# Mutational analysis of an antibody Fv designed against Contactin-5

The target is a fibronectin type-III domain of mouse Contactin-5: PPGVVIVEEITESTATLSWSPATDNHSPISSYNLQARSPFSLGWQTVKTVPEVITGDMESAMAVDLNPWVEYEFRVVATNPIGTGDPSIPSRMIRTNEA

The starting antibody Fv has this sequence: VH: QVQLPESGPRLVKPSETLSLTCSVSGESIDSDNGWWTWIRQHPGKGLEWIGNIYGSGSTNYSPSLKTRLTISIDTSKNQFYLRLNSATAADTAVYYCARIERYYDSDGRLVYTMGVWGQGTTVTVSS VL: DIVMTQSPLSLPVTPGEPASISCRSSQSLVDSDGRSFVDWYLQKPGQSPQLLIYLVSKRASGVPDRFSGSGSGTYFTLKISRVEAEDVGVYYCMQAFLDPPTFGQGTKVEIK

The two are predicted to dock like this:
Amino acid sequence: PPGVVIVEEITESTATLSWSPATDNHSPISSYNLQARSPFSLGWQTVKTVPEVITGDMESAMAVDLNPWVEYEFRVVATNPIGTGDPSIPSRMIRTNEA
Amino acid sequence: QVQLPESGPRLVKPSETLSLTCSVSGESIDSDNGWWTWIRQHPGKGLEWIGNIYGSGSTNYSPSLKTRLTISIDTSKNQFYLRLNSATAADTAVYYCARIERYYDSDGRLVYTMGVWGQGTTVTVSS
Amino acid sequence: DIVMTQSPLSLPVTPGEPASISCRSSQSLVDSDGRSFVDWYLQKPGQSPQLLIYLVSKRASGVPDRFSGSGSGTYFTLKISRVEAEDVGVYYCMQAFLDPPTFGQGTKVEIK
Repeated sequence: PPGVVIVEEITESTATLSWSPATDNHSPISSYNLQARSPFSLGWQTVKTVPEVITGDMESAMAVDLNPWVEYEFRVVATNPIGTGDPSIPSRMIRTNEA
Repeated sequence: QVQLPESGPRLVKPSETLSLTCSVSGESIDSDNGWWTWIRQHPGKGLEWIGNIYGSGSTNYSPSLKTRLTISIDTSKNQFYLRLNSATAADTAVYYCARIERYYDSDGRLVYTMGVWGQGTTVTVSS
Repeated sequence: DIVMTQSPLSLPVTPGEPASISCRSSQSLVDSDGRSFVDWYLQKPGQSPQLLIYLVSKRASGVPDRFSGSGSGTYFTLKISRVEAEDVGVYYCMQAFLDPPTFGQGTKVEIK
């Protein structure tokens, strides 16, 4: 799985996140899927990101369209041609800024 | 104490819009980052989550209903609403509103539950 | 969507005896931090559902200690150590691990 997600910056509607690449299992990582958990979603849900597609060579992305003043946890899941790996350990809980 | 009575028509014709109201009493609907939920219960299928709305108006919808579903909020009336377009017999159910409760576990992580439920209102979709 | 499968679907009980209800998920519900997001609800006759257990094993406020929950991975259990007449109703498990949250089909507990 990828390393734990680190929250670099936060606004009222975005969070800039980074992670250590997943260990490849003799197959290069194709993409990452960024997910968040909040009272809004009740469970893990894919969030919209910039860039929209997170390629396997990337180690950072920005979650967008977040709700202001809401606690979020983030995780990433790596996918290669063989399948989808186990999720990262979630980030520390953060709260978006007030609008 | 928070109470969540549901109201709306008991009979809806096929293809028409199912519309329900949840009236919140005992707290302001936008207080403490209020998180409000619709759930329904089919006689033969049990409970199904429909969607959530946050006090600011942001929504999260069940994927199976998303294309027909609108949940909205009116903070001045302390109410939130369910609209489900193009009703079919499969939408016949008891509809509940609920409040999502937020707690922290011993490690400081958030825990979400549906701790307060309305009494339910039966909607039948029939010709 | 994650499918939650309950067993049994009908559970006749004698007051004073123990009862056990299981819930199996179509995939693991254990988060990378070790938590599982499984709740249990009871719907007594003529009432709306009420929360009994959250986070697999934690009792909601006012829930008697005869109710206990356990499990991990794909298999979760609700136990009633000594069933009372007021415990009749339909029990539902629910996962809040992946969106959308989903419920089991229910277990009807009734006095035999």

Binder residues carry the prefix HC (heavy chain) or LC (light chain), and numbering is sequential along each chain. All structures and binding changes are computed, with none measured in the laboratory.

The site centres on a target loop running from Ser38 to Gln45, beside strands bearing Arg37, Glu71, Glu73 and Arg75. The heavy chain initially covers target Pro39 and Phe40, the light chain meets Trp44, and both reach Leu42.

## HC Asn60 to Leu, LC Ser32 to Tyr, LC Leu98 to Asp

With leucine in place of HC Asn60, tyrosine in place of LC Ser32 and aspartate in place of LC Leu98, the binder is predicted to grip the target about as well as before. HC Leu60 (CDR-H2) trades a hydrogen bond to the target Phe40 backbone for wider packing. LC Tyr32 (CDR-L1) similarly gives up the target Ser88 backbone and gains Pro90, while LC position 98 stays peripheral. Gains and losses may cancel, and the starting design is retained.

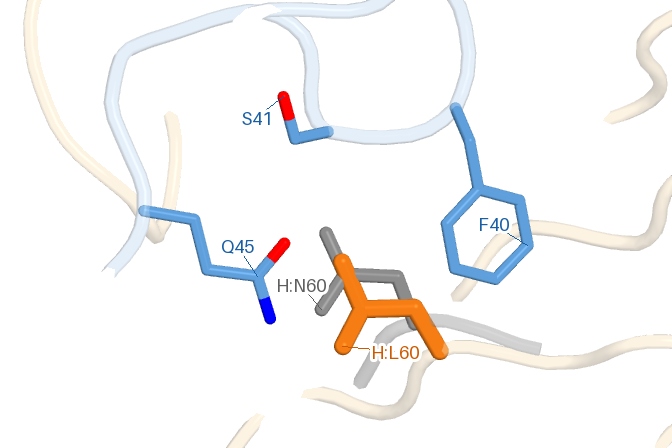
Leucine in place of HC Asn60 near target Phe40, Ser41 and Gln45, with the old side chain gray, the new one orange and target residues blue. In every panel, a dashed line is a polar contact in that particular model; only those that persist from model to model count as bonds in the text.

## LC Asp31 to Ser, LC Phe97 to Ser

For serine in place of both LC Asp31 and LC Phe97, predicted binding is lower. In the starting design, these CDR-L1 and CDR-L3 residues both pack and hydrogen-bond with target Trp44, and the aspartate forms a salt bridge with target Arg75. Serine supplies neither charge nor a broad surface, a plausible explanation, although the mutant cannot be placed reliably.

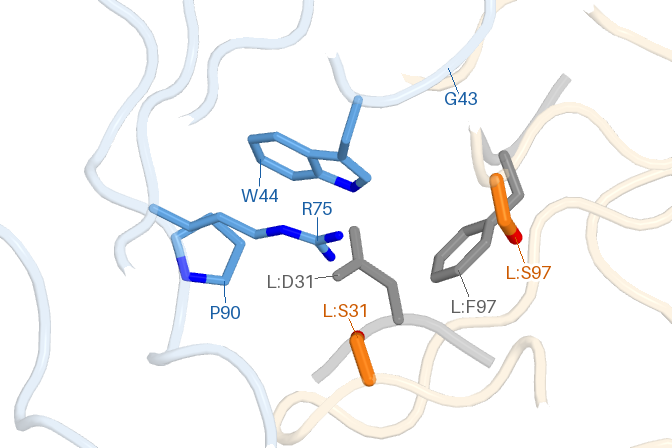
Serines in place of LC Asp31 and LC Phe97, with target Trp44 and Arg75.

## LC Asp31 to His

Histidine in place of LC Asp31 probably leaves the binder holding the target far less tightly. The modelled pose is uncertain, but histidine, like serine, lacks the negative charge that complements target Arg75. This single mutation suggests that the small carboxylate matters.

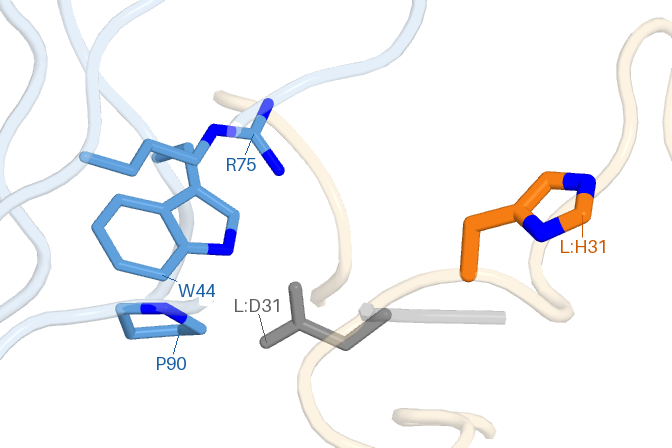
Histidine in place of LC Asp31, laid onto the earlier pose, with target Trp44, Arg75 and Pro90.

## LC Phe97 to Ile

In the model, isoleucine in place of LC Phe97 moves binding downward. No dependable pose emerges, but hydrophobicity alone appears insufficient: a flat ring probably fits target Trp44 better than a branched chain.

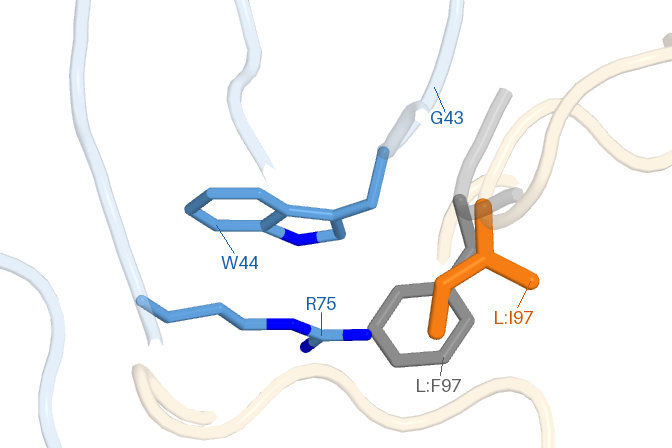
Isoleucine in place of LC Phe97, with target Gly43, Trp44 and Arg75.

## HC Asn60 to Leu, HC Ile100 to Val, LC Leu98 to Gln

The predicted change for leucine in place of HC Asn60, valine in place of HC Ile100 and glutamine in place of LC Leu98 is a large decrease in binding. HC Leu60 was tolerated in other company, so shortening HC Ile100, which rests on target Leu42 from CDR-H3, is a possible cause. The pose is unreliable, however, and the mutations cannot be separated. The starting design remains the best so far.

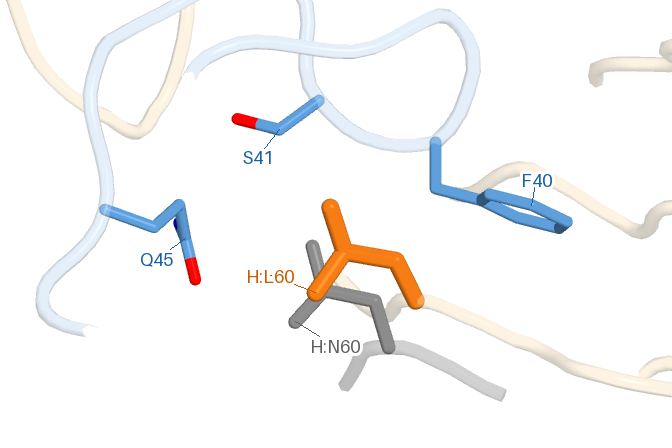
Leucine in place of HC Asn60, with target Phe40, Ser41 and Gln45.

## LC Ala96 to Gln, LC Phe97 to Tyr

With glutamine in place of LC Ala96 and tyrosine in place of LC Phe97, the binder is expected to grip the target better. The alanine only grazes the target, whereas glutamine reaches Arg37 with a hydrogen bond. Tyrosine preserves the packing and backbone hydrogen bond with target Trp44 and adds a bond to Arg75. Either new bond may contribute, and both mutations are carried forward.

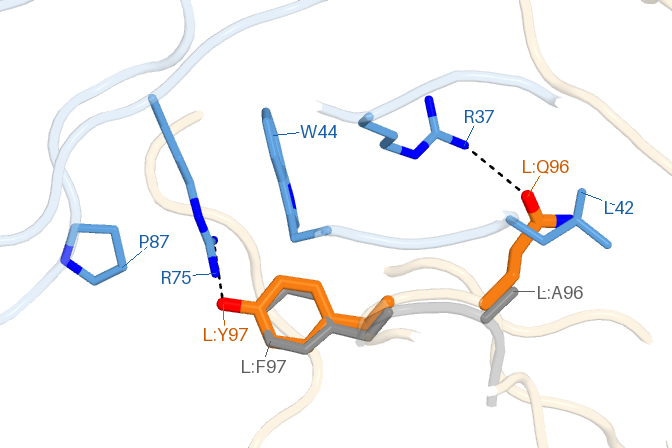
Glutamine in place of LC Ala96 and tyrosine in place of LC Phe97, with target Arg37, Trp44 and Arg75.

## LC Asp99 to Met

For methionine in place of LC Asp99, computed binding is higher. This CDR-L3 position loses its hydrogen bond to target Gln45 but keeps the backbone bond to Trp44, and its packing extends across Ser41, Leu42 and Gly43. A flexible, nonpolar chain seems to suit this uncharged stretch, even though HC Arg109 loses its salt bridge to target Glu73. The methionine is kept.

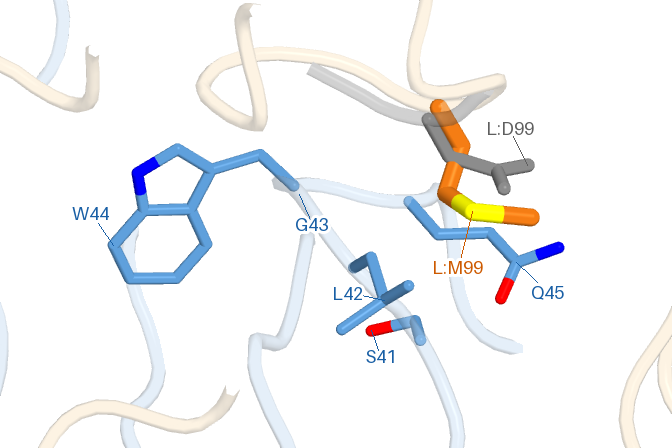
Methionine in place of LC Asp99, with target Ser41 through Gln45.

## HC Asn52 to Ser, HC Tyr112 to Arg

Serine in place of HC Asn52 and arginine in place of HC Tyr112 probably leave the Fv binding less tightly than the best design so far. The serine loses the hydrogen bond to the target Phe40 backbone. In CDR-H3, arginine replaces tyrosine's packing on target Ser38 and Pro39 and its bond to Glu71 with bonds to the loop backbone, but brings positive charge near target Arg37. The pose shifts and packing on target Val70 is lost, perhaps partly through that repulsion.

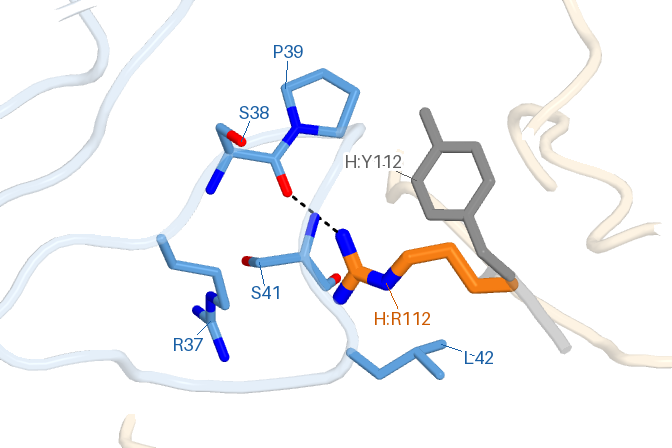
Arginine in place of HC Tyr112, with the old binder laid onto the new pose and target Arg37, Ser38, Pro39, Ser41 and Leu42.

## HC Trp35 to Leu, HC Asn52 to Val, HC Met114 to Ile

According to the model, leucine in place of HC Trp35, valine in place of HC Asn52 and isoleucine in place of HC Met114 move binding upward. The leucine, in CDR-H1, retains target Pro39 and Phe40 while releasing Val70. The valine, in CDR-H2, exchanges a hydrogen bond for packing on target Phe40, and HC position 114 remains at the fringe of Leu42. Compact nonpolar groups may enclose Phe40 better, though no one mutation can be credited. All three enter the best design so far.

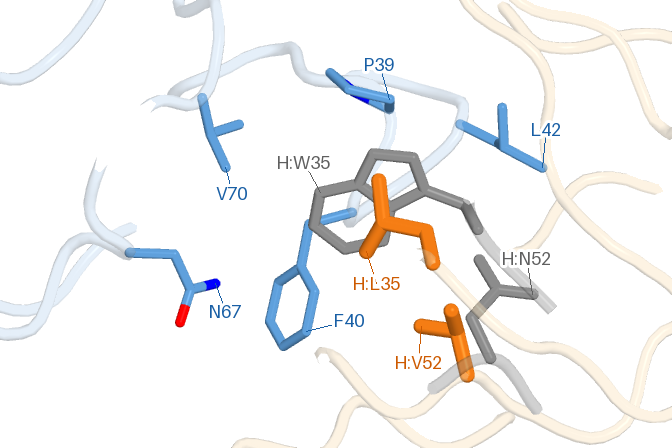
Leucine in place of HC Trp35 and valine in place of HC Asn52, with target Pro39, Phe40 and Val70.

## HC Tyr112 to Phe, LC Phe37 to Glu

The computed change for phenylalanine in place of HC Tyr112 and glutamate in place of LC Phe37 is a large decrease in binding. HC Phe112 packs on the same target residues as the tyrosine, and LC Glu37 (CDR-L1) replaces packing on target Arg37 with a salt bridge. These contacts do not explain the loss, although burying a charge can be costly. Elsewhere, HC Tyr54 loses contact with target Asn67 and Pro68.

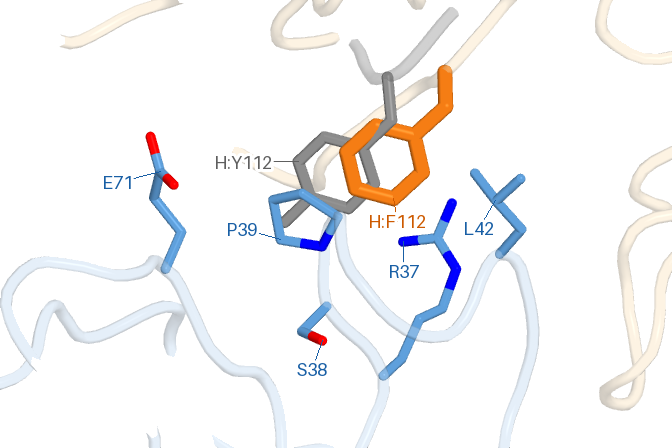
Phenylalanine in place of HC Tyr112, with target Arg37, Pro39, Leu42 and Glu71.

## HC Arg102 to Leu, LC Tyr97 to Val

With leucine in place of HC Arg102 and valine in place of LC Tyr97, the binder is predicted to grip the target far worse. The leucine, in CDR-H3, still covers target Pro39 but forfeits the salt bridge to Glu71. The valine keeps only the backbone bond to target Trp44, losing the packing there and the bond to Arg75. Either loss could matter, and the latter agrees with the earlier nonaromatic replacements.

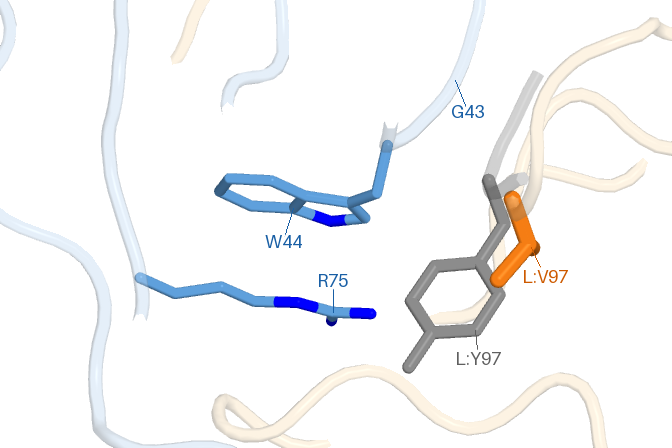
Valine in place of LC Tyr97, with target Gly43, Trp44 and Arg75.

## HC Thr59 to Leu, HC Leu110 to Arg

For leucine in place of HC Thr59 and arginine in place of HC Leu110, modelled binding is lower. HC position 59 hardly meets the target in either form. The arginine, in CDR-H3, retains packing on target Glu71 and Met93 and adds a salt bridge to Glu71. That glutamate already pairs with HC Arg102, so a second cation may offer little. HC Tyr54 again releases target Asn67 and Pro68.

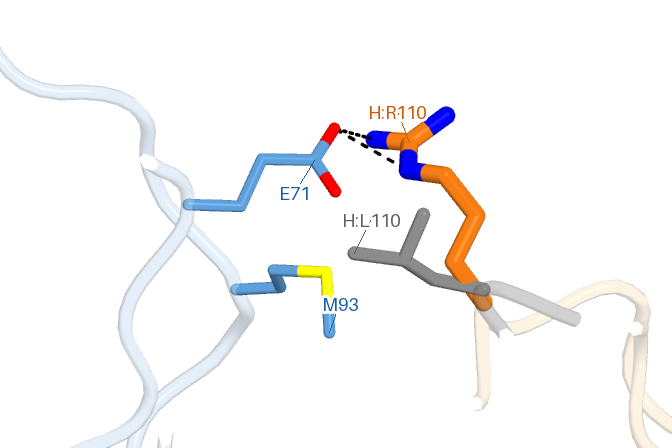
Arginine in place of HC Leu110, with target Glu71 and Met93.

## LC Gln96 to Val, LC Met99 to Trp

Valine in place of LC Gln96 and tryptophan in place of LC Met99 probably leave the binder attached less tightly. Valine still touches target Leu42 but cannot hydrogen-bond to Arg37, while tryptophan merely reproduces methionine's contacts. The missing bond is a likely cause, though the added bulk may contribute.

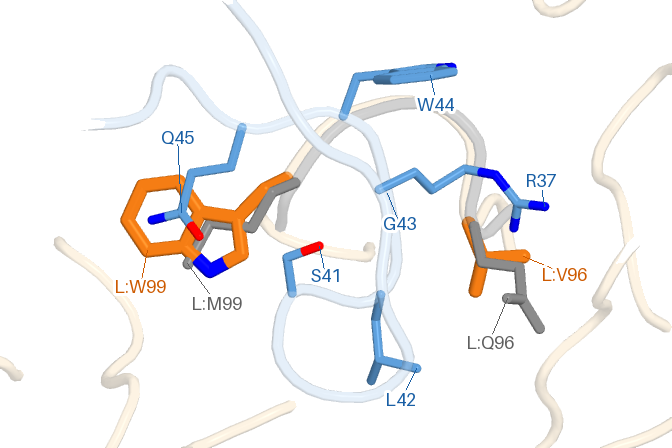
Valine in place of LC Gln96 and tryptophan in place of LC Met99, with target Arg37 and Ser41 through Gln45.

## HC Ser58 to Gln, LC Gln96 to Ile, LC Met99 to Glu

In the model, glutamine in place of HC Ser58, isoleucine in place of LC Gln96 and glutamate in place of LC Met99 move binding sharply downward. HC Gln58 (CDR-H2) switches its hydrogen bond from target Asn67 to the Pro68 backbone, and HC Tyr54 loses both residues. LC Ile96 gives up target Arg37. LC Glu99 bonds to target Gln45 but leaves Ser41, resembling the less favorable aspartate. All three may share responsibility.

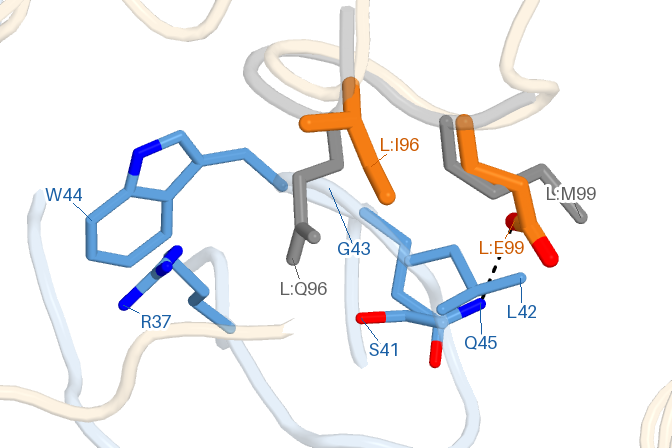
Isoleucine in place of LC Gln96 and glutamate in place of LC Met99, with target Arg37 and Ser41 through Gln45.

## HC Ile100 to Phe, LC Asp33 to Arg

The predicted change for phenylalanine in place of HC Ile100 and arginine in place of LC Asp33 is a large decrease in binding. LC Asp33 (CDR-L1) packs on target Pro90 close to Glu73, so reversing its charge could in principle relieve repulsion. Phenylalanine, however, may crowd target Leu42. Without a trustworthy pose, the cause stays open.

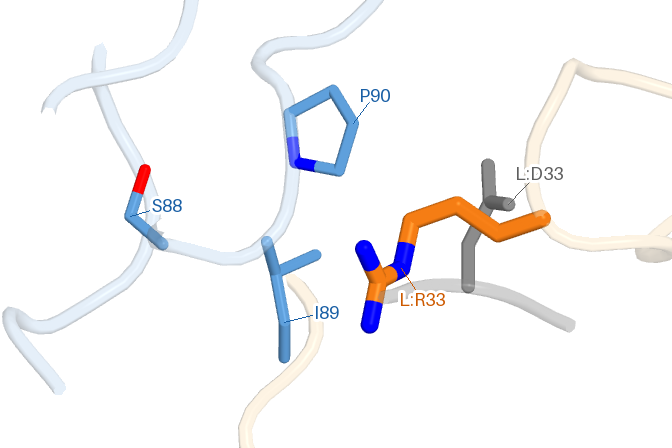
Arginine in place of LC Asp33, with target Ser88, Ile89 and Pro90.

## The resulting design

The best design overall carries HC Leu35, Val52 and Ile114 together with LC Gln96, Tyr97 and Met99. It is predicted to bind far better than the starting Fv, with a confidently modelled interface.

Its sequence is: VH: QVQLPESGPRLVKPSETLSLTCSVSGESIDSDNGLWTWIRQHPGKGLEWIGVIYGSGSTNYSPSLKTRLTISIDTSKNQFYLRLNSATAADTAVYYCARIERYYDSDGRLVYTIGVWGQGTTVTVSS VL: DIVMTQSPLSLPVTPGEPASISCRSSQSLVDSDGRSFVDWYLQKPGQSPQLLIYLVSKRASGVPDRFSGSGSGTYFTLKISRVEAEDVGVYYCMQQYLMPPTFGQGTKVEIK

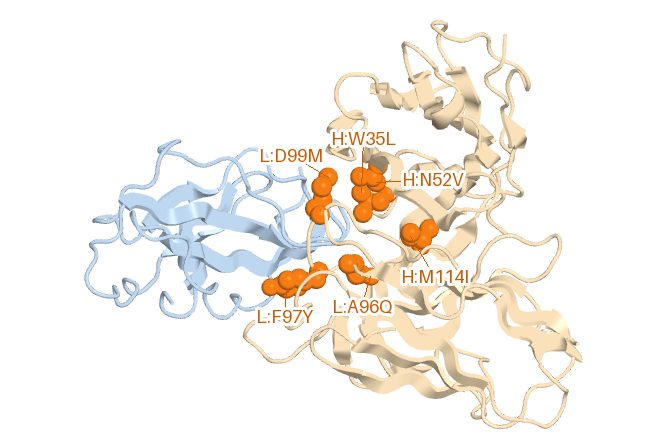
The final complex, with the target pale blue, the binder pale orange and side chains that differ from the start as orange spheres.

## What the target wants from a binder

The predictions favor nonpolar cover for the target loop: compact side chains at HC 35 and 52 against Phe40, isoleucine at HC 100 against Leu42, and methionine at LC 99 along Ser41 and Gln45. Around target Trp44 and Arg75, they favor aspartate at LC 31 and an aromatic ring at LC 97, with tyrosine in the best design. That design also meets target Arg37 with glutamine at LC 96 and rings at LC 37 and HC 112, and pairs target Glu71 with HC Arg102.

The predictions disfavor losing the charge at LC 31 or the ring at LC 97. More tentatively, because the mutations came in groups, they argue against resizing HC Ile100, making LC 96 nonpolar or placing arginine at HC 112. Mutants with a new salt bridge at LC 37 or HC 110 have lower predicted binding, so a charge pair alone is a poor reason to give up established packing.